Designing an antibody Fv against a bacterial N-acetyltransferase domain

The starting design is an antibody Fv that sits across two helices and a neighbouring strand of its target, a bacterial N-acetyltransferase domain-containing protein.

Target sequence: MNHILPLRDYIDQIHNGKGYATAAVSLCLKKAFNEIGLHRVEAGVMPRNLPSIRVLEKVGFRHEGLAKTYLKINGTWEDHKIFAITAE

Starting design: VH: QVQLQQSGAELVRPGTSVKISCKASGYSFTDNLLGWVKQRPGHGLEWIGDITPYSGDTNYNEKFKGKATLTADTSSSTAYMQLSSLTSEDSAVYFCATTDPLKTYWGQGTTLTVSS VL: DIQMTQSSSSFSVSLGDRTTITCKASEDIDNDVAWFQQKPGNAPRLLISGGSILGTGVPSRFSGSGSGKDYTLSITSLQTEDVATYYCQQFHSDSYTFGGGTKLEIK

Backbone model:
């Protein structure tokens, strides 16, 4: 069974579209692993989105690769860095 | 278990440079941020900066740009901080620490004394 | 930089009592705050992160609360091993800052 959740989808269900506090991301991960029982949480971030990359790094996400032309944003297919964290 | 083992105390002259090491074990050093903190009596704790060992990317407190240089050697799981143009203001205990807000682990500290 | 102010530099408190240590941020930090305990000669130890999340292996007599700019560390049933200096730290901005510390002593 594969228990993977995109971070954006989980956070967007709880908060409006403004930037996420590091503590809020940490709390969401704790709930995802301990209460919901997810194994893995992923985040895709455009390389130029340095603030979001920084939050992921602060929380302990590992960089796993670059997804070329991953999502179409404002009419343009954008590359995304893929980050993940797994339950231990 | 996570361990951060720092290099030993340093006694140095003003105007020189010093390089402090922090050897990590018990976690994936390459994939996790490592930060550095300065502690001086009367000045509390000051964050210096951090490094992402995988990429070598650094993020510095503006006060320490030009003073501190952070590097990492992933093959030895060791982070380094070089302090340049040393003055008596640089005399302090320096700590490395993981930056995970839920699981912060600290090195034992390295005492630097800059003596005229 | 976001400034973190701990208005009291020291407290003397009786064994077994409850005490609180406060920290005020210069701007809203959305619970991006951690609390550390430090004893002389030792590195700091994480107590609370994210405003209220208890660190691994930390006794439940420690708790954190707050919102916006105002944050509190609470210690119930004070023990002799709780004699230490306590620091708050914000990690909301990329330039982390610490409070000046509050030294806790037992009367």
């Amino acid at each position: 069974m594969n228990h993977i959740l995109p971070l954006r989808d989980y956070i967007d269900q709880i908060h409006n579209g403004k930037g996420y506090a590091t503590a809020a991301v940490s709390l969401c991960l704790k709930k995802a692993f301990n209460e919901i029982g997810l194994h893995r949480v992923e985040a895709g971030v455009m390389p130029r989105n340095l603030p979001s990359i920084r939050v992921l790094e602060k929380v302990g996400f590992r960089h796993e690769g670059l997804a070329k032309t991953y999502l179409k944003i404002n009419g343009t297919w954008e590359d995304h860095k893929i980050f993940a964290i797994t339950a231990e | 278990q996570v361990q951060l083992q720092q290099s030993g105390a340093e006694l140095v002259r003003p105007g020189t440079s010093v390089k402090i090491s922090c050897k990590a074990s018990g976690y994936s050093f390459t994939d996790n941020l490592l930060g550095w903190v300065k502690q001086r009596p009367g000045h509390g704790l000051e964050w210096i900066g951090d490094i992402t060992p995988y990429s070598g990317d650094t993020n510095y407190n503006e006060k320490f740009k030009g003073k501190a240089t952070l590097t990492a050697d992933t093959s030895s799981s060791t982070a380094y901080m070089q302090l340049s143009s040393l003055t008596s203001e640089d005399s302090a205990v320096y700590f490395c620490a993981t930056t995970d807000p839920l699981k912060t682990y600290w090195g034992q500290g390295t005492t630097l004394t800059v003596s005229s | 930089d976001i400034q973190m102010t701990q208005s009291s530099s020291s407290f003397s408190v009786s064994l077994g009592d409850r005490t609180t240590i406060t920290c005020k941020a210069s701007e809203d930090i959305d619970n991006d705050v951690a609390w550390f305990q430090q004893k002389p000669g030792n590195a700091p130890r994480l107590l609370i992160s994210g405003g209220s999340i208890l660190g691994t292996g930390v006794p439940s007599r420690f708790s954190g609360s707050g919102s916006g700019k105002d944050y509190t560390l609470s210690i119930t049933s004070l023990q002799t091993e709780d004699v230490a200096t306590y620091y708050c730290q914000q990690f909301h901005s990329d330039s982390y800052t610490f409070g000046g510390g509050t030294k806790l002593e037992i009367k």

Numbering runs sequentially along each chain. All structures and outcomes here are computed, and none is measured in an experiment.

One target helix presents Arg54, Glu57 and Lys58. VH Asp50 forms a salt bridge with Arg54, VL Asp94 bridges to both Arg54 and Lys58, and VH Leu33 rests on Glu57. The other helix, which includes Thr22, Ala23, Ser26 and Leu27, mostly faces VL. On the strand, target Arg62 meets VH Asp31 and target His63 meets VH Tyr54. Each variant is made from, and compared with, the template, meaning the best design so far.

1. VH p.Asp50Gln + VH p.Tyr54Ile changes two CDR-H2 residues. Asp50 pairs with target Arg54, while Tyr54 packs against target His63 and hydrogen-bonds to it. The variant is expected to reduce affinity greatly, so the template stays. No reliable pose emerges. Glutamine lacks the negative charge and isoleucine lacks the ring and hydroxyl, and either loss could be responsible.

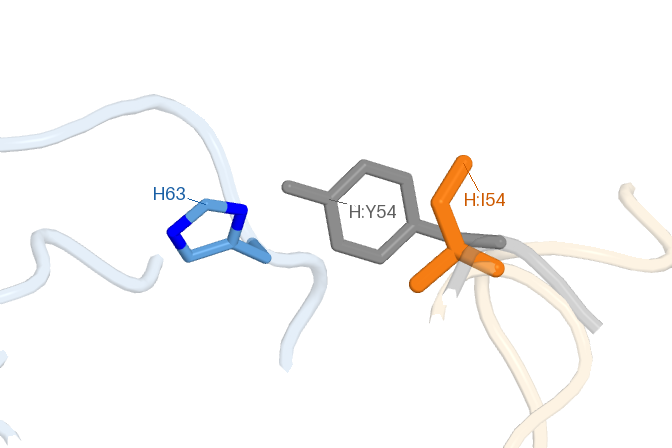
VH p.Tyr54Ile near target His63, with the variant laid onto the template's pose, showing the old side chain in gray, the new in orange and the target in blue. Only one of the repeated predictions is pictured each time, with dashes for its possible hydrogen bonds; the text goes by what most predictions agree on, which may be fewer bonds.

2. In VH p.Tyr54His + VH p.Pro101Glu, the tyrosine on target His63 changes along with a CDR-H3 proline that grazes target Thr22, Ser26, Lys58 and Val59. Affinity is expected to fall, and neither swap is kept. The binding pose is uncertain. Histidine may be too short to stand in for tyrosine, or the loop may need proline's rigidity.

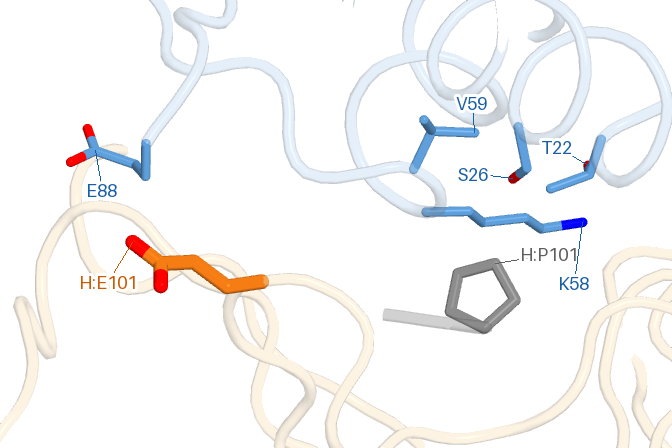
VH p.Pro101Glu, laid onto the template's pose, with target Thr22, Ser26, Lys58, Val59 and Glu88.

3. VH p.Asp100Leu replaces a CDR-H3 aspartate in faint contact with target Lys58 and Val59. Expected affinity is about unchanged, and the template stands. Leucine only brushes Val59. Elsewhere, contacts are traded: VH Thr52 gains a hydrogen bond to target Glu57, for example, while VH Leu102 stops packing on target Ser26. The charge at position 100 seems dispensable.

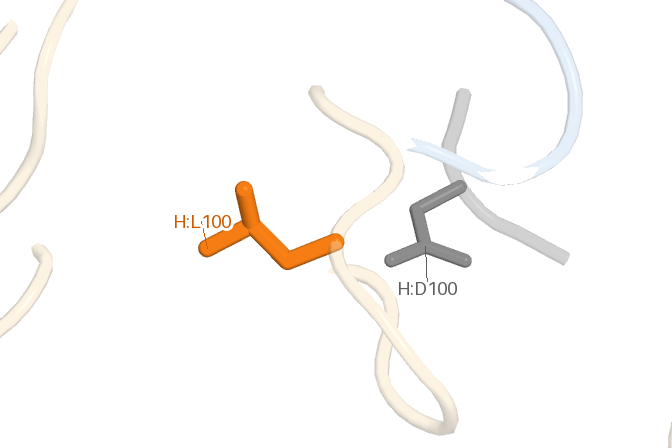
VH p.Asp100Leu, with the old binder laid onto the new pose and no target residue close enough to draw.

4. VH p.Leu33Phe + VL p.Ser93Asn enlarges the CDR-H1 leucine on target Glu57 and a CDR-L3 serine whose backbone hydrogen-bonds to target Lys58. This pair is expected to reduce affinity and is dropped. The model gives no dependable pose. A backbone bond can in principle survive a side-chain swap, so crowding by phenylalanine is plausible, though asparagine could also reshape its loop.

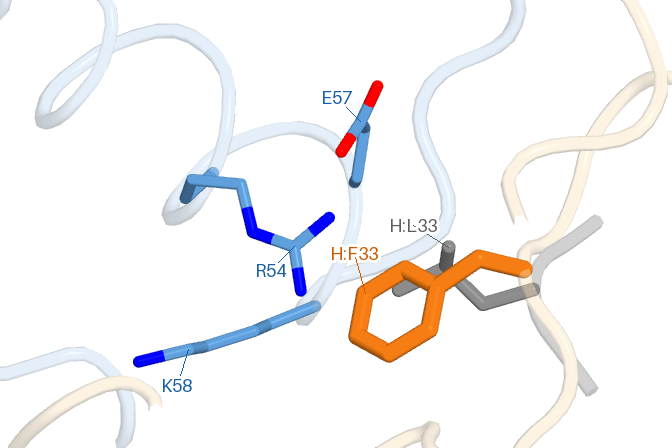
VH p.Leu33Phe beside target Arg54, Glu57 and Lys58.

5. VL p.Ile53Val + VL p.Tyr96Leu trims two side chains. Ile53, in CDR-L2, lies on target Leu27 and Lys30, and Tyr96, in CDR-L3, lies on target Lys58. Little change in affinity is expected, so the template is retained. Valine keeps only Leu27, and leucine just reaches target Arg54. However, VH Leu33 now packs on Lys58 and VL Asp94 gains a backbone hydrogen bond with Arg54, which may offset the losses.

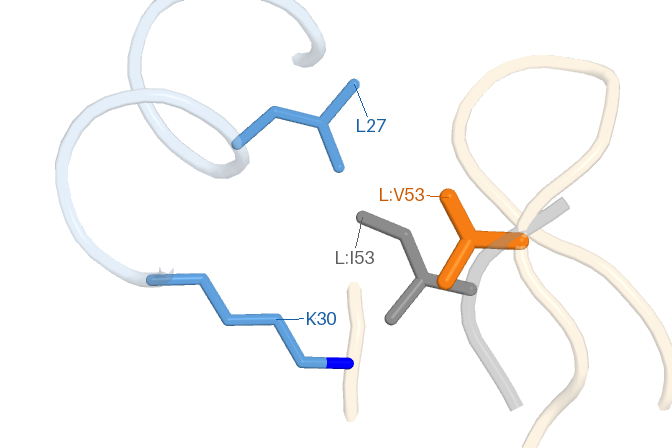
VL p.Ile53Val with target Leu27 and Lys30.

6. VH p.Asp50Leu acts alone on the aspartate that forms a salt bridge with target Arg54. A large reduction in affinity is expected, and Asp50 stays. No trustworthy pose is found. Leucine is similar in size to aspartate but cannot pair with arginine. Together with the glutamine in variant 1, this suggests that the position needs its negative charge.

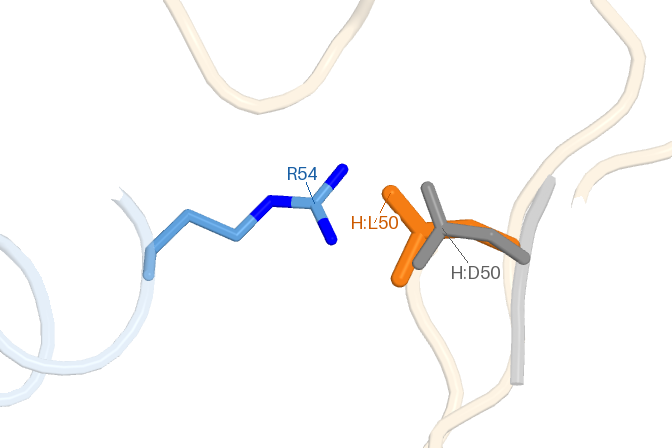
VH p.Asp50Leu near target Arg54, with the variant laid onto the template's pose.

7. VH p.Tyr54Ile + VL p.Asp32Ser alters the tyrosine on target His63 and a CDR-L1 aspartate. That aspartate packs on target Ala21 and Thr22 and hydrogen-bonds to the backbone of Thr22 and Ala23. The variant is expected to reduce affinity sharply and is discarded. Its pose is unresolved. Contacts in separate parts of the site are disturbed at once, so their shares cannot be separated.

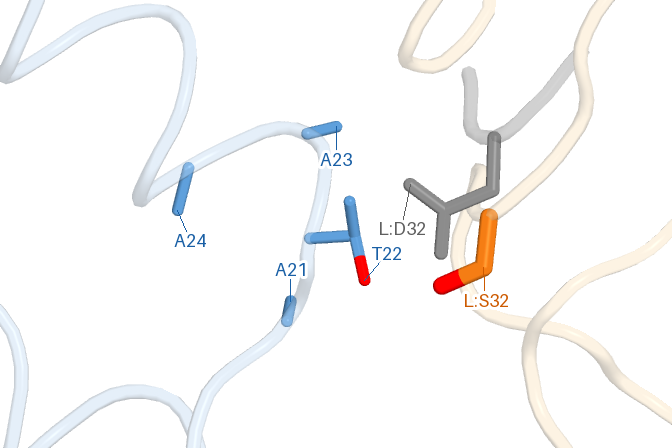
VL p.Asp32Ser with target Ala21, Thr22, Ala23 and Ala24.

8. VH p.Thr52Ala + VH p.Asp100Thr changes a CDR-H2 threonine that skims target Glu57 and the aspartate that skims target Lys58 and Val59. Together they are expected to enhance affinity greatly, and this variant becomes the template. Thr100 packs on Val59, while Ala52 remains marginal. VH Leu33 adds packing on Lys58, and VH Tyr54 now packs on Glu57 and hydrogen-bonds to it. Compact side chains may let the loops settle closer, although neither swap is tested alone.

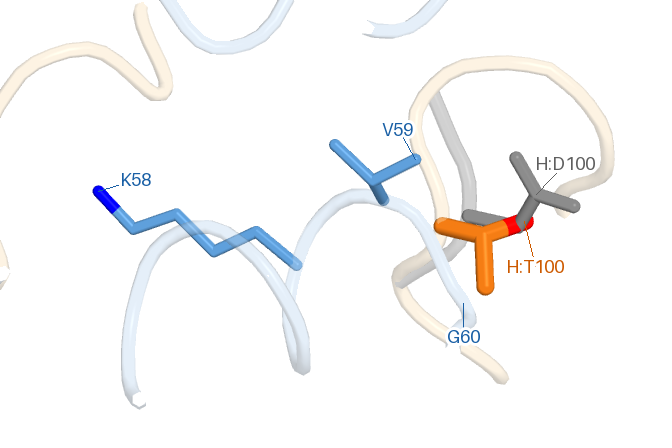
VH p.Asp100Thr with target Lys58, Val59 and Gly60.

9. VH p.Leu33His + VL p.Asp94Trp puts rings at two positions. Leu33 rests on target Glu57 and Lys58, and Asp94 holds target Arg54 through packing, a salt bridge and a backbone hydrogen bond. Expected affinity drops steeply, and the template is unchanged. The complex cannot be placed with confidence. Losing an acidic partner for Arg54 is a likely cause, but either ring might also fit poorly.

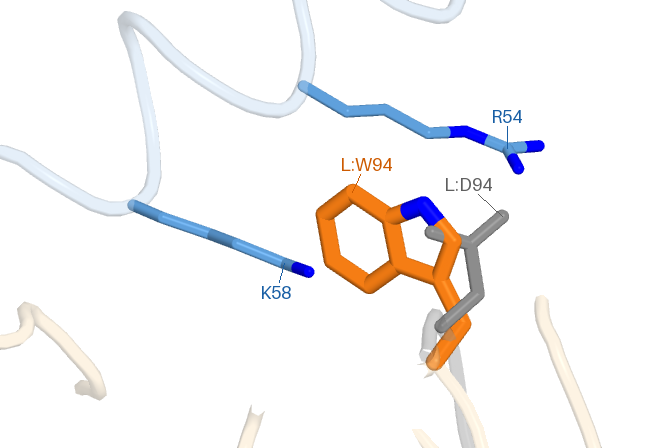
VL p.Asp94Trp beside target Arg54 and Lys58.

10. VH p.Asn59Arg + VL p.Asp32Lys introduces positive charges. Asn59, in CDR-H2, packs on target Arg54, and Asp32 bonds to the backbone of target Thr22 and Ala23. These swaps are expected to reduce affinity strongly and are rejected. No settled pose results. The new arginine could repel Arg54, and the lysine side chain cannot accept hydrogen bonds from backbone NH groups.

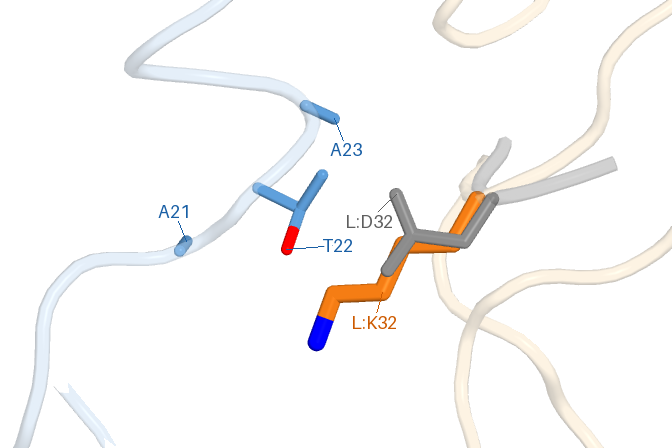
VL p.Asp32Lys with target Ala21, Thr22 and Ala23.

11. VH p.Asn59Ser shortens the asparagine that lies against target Arg54. The swap is expected to reduce affinity, so Asn59 remains. Serine makes only glancing contact with the arginine. It is still neutral and polar, which suggests that reach matters here as well as charge.

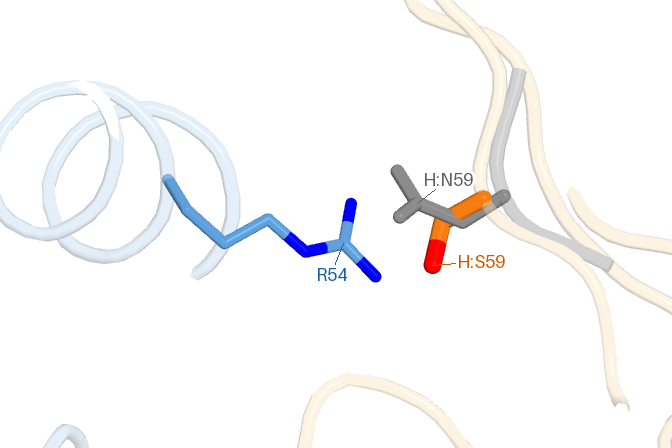
VH p.Asn59Ser beside target Arg54.

12. VH p.Leu33Tyr + VL p.Asp94Ser revisits the leucine on target Glu57 and Lys58 and the aspartate paired with target Arg54. A large loss of affinity is expected, and both swaps are set aside. The pose is unreliable. Serine is small, so bulk at position 94 cannot explain both this variant and variant 9. They do share a lost charge there and a ring at position 33, and either may matter.

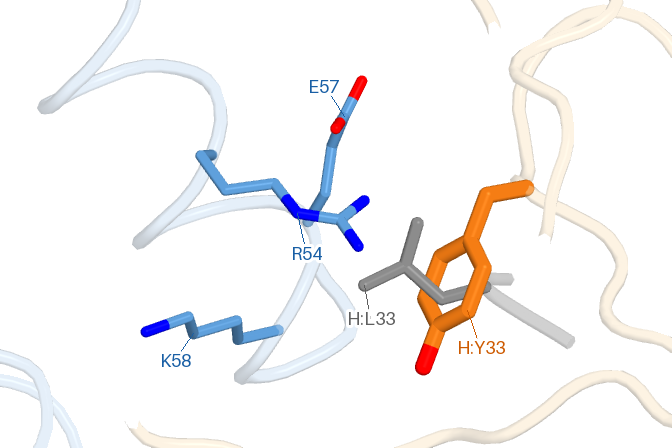
VH p.Leu33Tyr with target Arg54, Glu57 and Lys58.

13. VH p.Tyr54Thr replaces a tyrosine that, in this template, packs on target Glu57, His63 and Phe83 and hydrogen-bonds to Glu57. It is expected to reduce affinity severely, and Tyr54 is kept. Threonine makes no lasting contact. VH Asp57 comes close to the like-charged target Glu57, and a new salt bridge from VH Lys103 to target Glu88 does not compensate. Tyrosine's long, hydroxyl-tipped ring probably spans helix and strands as threonine, isoleucine and histidine cannot.

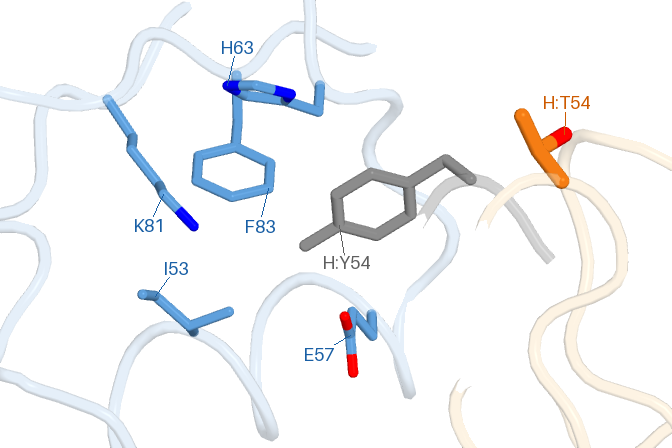
VH p.Tyr54Thr with target Ile53, Glu57, His63, Lys81 and Phe83.

14. VL p.Asp32Trp changes only the aspartate that sits on target Ala21 and Thr22 and bonds to the backbone of Thr22 and Ala23. Affinity is expected to be much lower, so the template holds. No convincing pose is obtained. The start of a helix exposes backbone NH groups and carries a partial positive charge, both of which suit a carboxylate. Tryptophan, like serine and lysine before it, probably cannot fill that role.

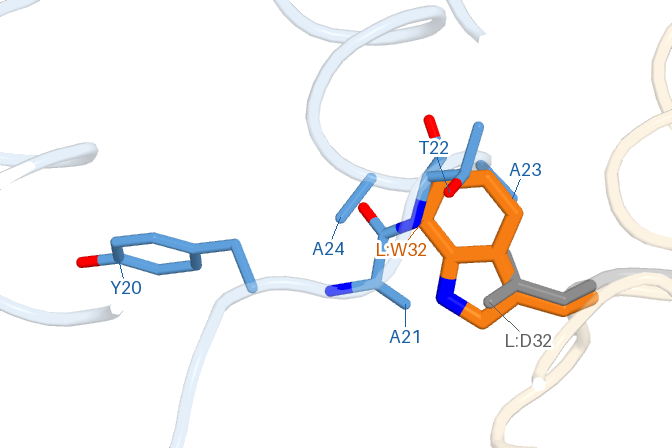
VL p.Asp32Trp, laid onto the template's pose, with target Tyr20, Ala21, Thr22, Ala23 and Ala24.

15. VL p.Phe91Tyr adds a hydroxyl to a CDR-L3 residue that packs on target Thr22 and hydrogen-bonds through its backbone to target Lys58. The swap is expected to enhance affinity and enters the template. Tyrosine keeps both interactions. VL Asp94 regains its salt bridge with Lys58 and VL Ile53 packs on target Ser26, while VH Leu33 loses Lys58 and VH Leu102 loses its packing on Ser26. The hydroxyl has no evident target partner, so the benefit may be indirect.

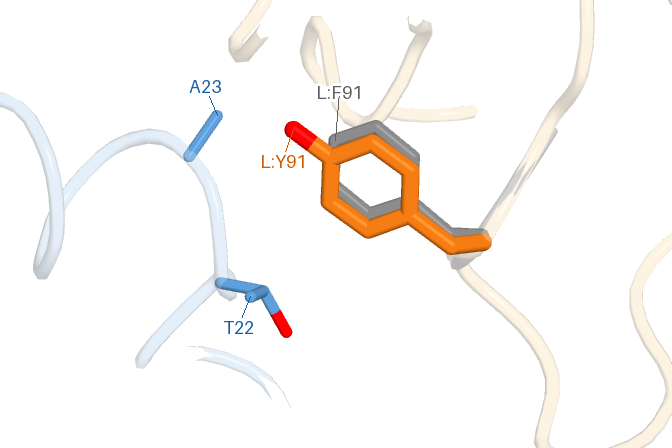
VL p.Phe91Tyr with target Thr22 and Ala23.

16. VH p.Thr100Tyr + VL p.Tyr96Asp changes the threonine on target Val59 and the tyrosine on target Lys58. The combination is expected to reduce affinity greatly and is not carried forward. Tyr100 finds no stable contact. Asp96 forms a salt bridge with Lys58 and VH Leu33 packs on that lysine again, but VL Asp94 loses its own bridge to it. One ion pair seems merely to replace another, while the packing by positions 96 and 100 is lost.

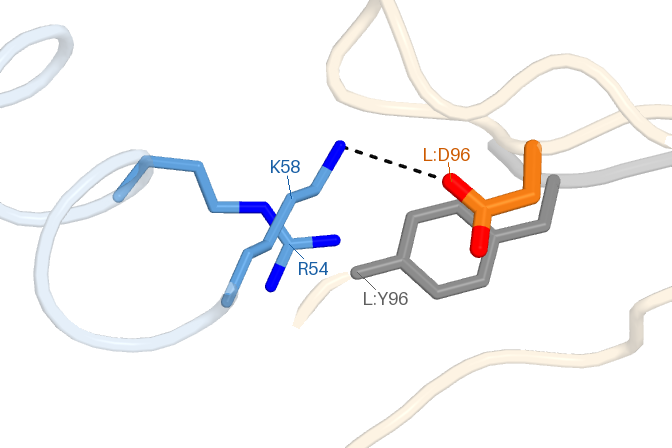
VL p.Tyr96Asp beside target Arg54 and Lys58.

17. VH p.Leu102Val shortens a CDR-H3 leucine that now only grazes target Lys30. Lower affinity is expected, and leucine stays. Valine has no consistent contact with the target. So faint a lost contact explains little, though branching close to the backbone might alter the loop's shape.

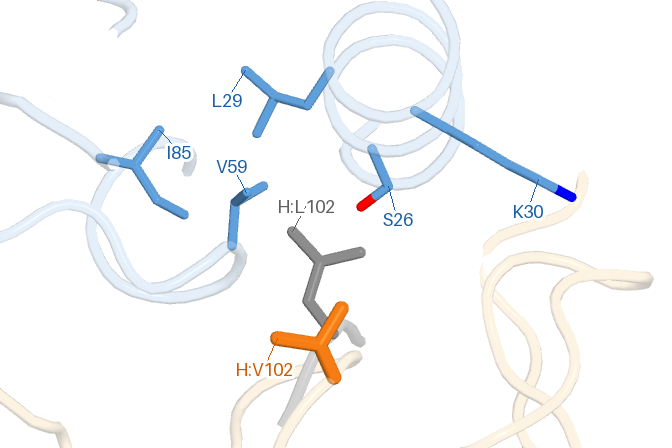
VH p.Leu102Val with target Ser26, Leu29, Lys30, Val59 and Ile85.

18. VH p.Asn32His + VH p.Thr99Glu changes a CDR-H1 asparagine lightly touching target Gly60 and a CDR-H3 threonine lightly touching target Lys58. This variant is expected to enhance affinity and becomes the template. His32 still just meets Gly60, and Glu99 brushes target Glu57 and Lys58 without forming a salt bridge. These contacts do not account for the gain, and neither swap can be credited alone.

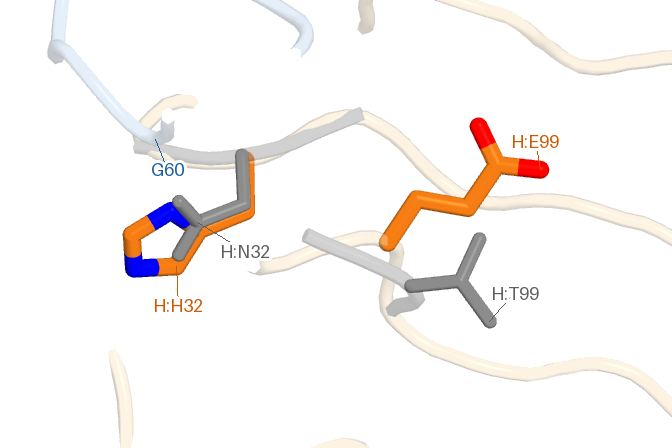
VH p.Thr99Glu + VH p.Asn32His with target Gly60.

The best design overall is variant 18, which carries VH p.Asn32His + VH p.Thr52Ala + VH p.Thr99Glu + VH p.Asp100Thr + VL p.Phe91Tyr. Its interface is modelled with confidence, and its expected affinity is far above that of the starting design.

Final design: VH: QVQLQQSGAELVRPGTSVKISCKASGYSFTDHLLGWVKQRPGHGLEWIGDIAPYSGDTNYNEKFKGKATLTADTSSSTAYMQLSSLTSEDSAVYFCATETPLKTYWGQGTTLTVSS VL: DIQMTQSSSSFSVSLGDRTTITCKASEDIDNDVAWFQQKPGNAPRLLISGGSILGTGVPSRFSGSGSGKDYTLSITSLQTEDVATYYCQQYHSDSYTFGGGTKLEIK

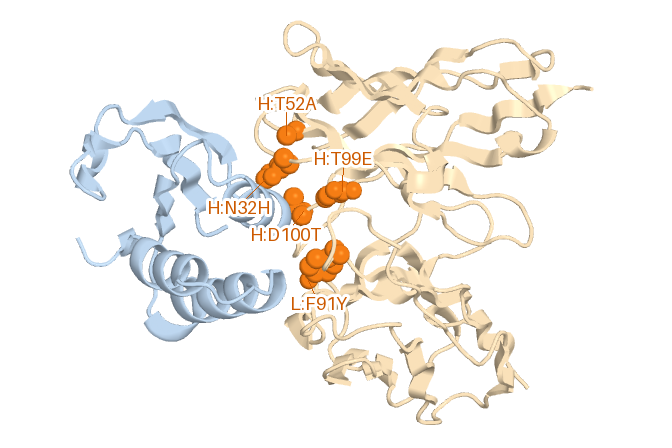
The whole final complex, with the target in pale blue, the binder in pale orange and side chains that differ from the start as orange spheres.

For this target, the predictions favor acidic partners for the helix bearing Arg54 and Lys58. VH Asp50 pairs with Arg54 and VL Asp94 with both, although Asp94 is never changed alone. Around them, VH Asn59 packs on Arg54, VH Leu33 packs on target Glu57, and the backbone of VL residues 91 to 93 hydrogen-bonds to Lys58. On either side, the predictions favor an aspartate at VL 32 for the backbone of target Thr22 and Ala23, and a tyrosine at VH 54 spanning target Glu57, His63 and Phe83.

They also favor tyrosine over phenylalanine at VL 91, leucine over valine at VH 102 and, as pairs, compact residues at VH 52 and 100 and histidine with glutamate at VH 32 and 99. They argue against removing the acids at VH 50 and VL 32 or shortening VH Tyr54 or Asn59. Rings at VH 33 or 100 and positive charge facing Arg54 also look best avoided, though that evidence comes only from combined swaps. The predicted gains come from modest changes that leave the main contacts in place.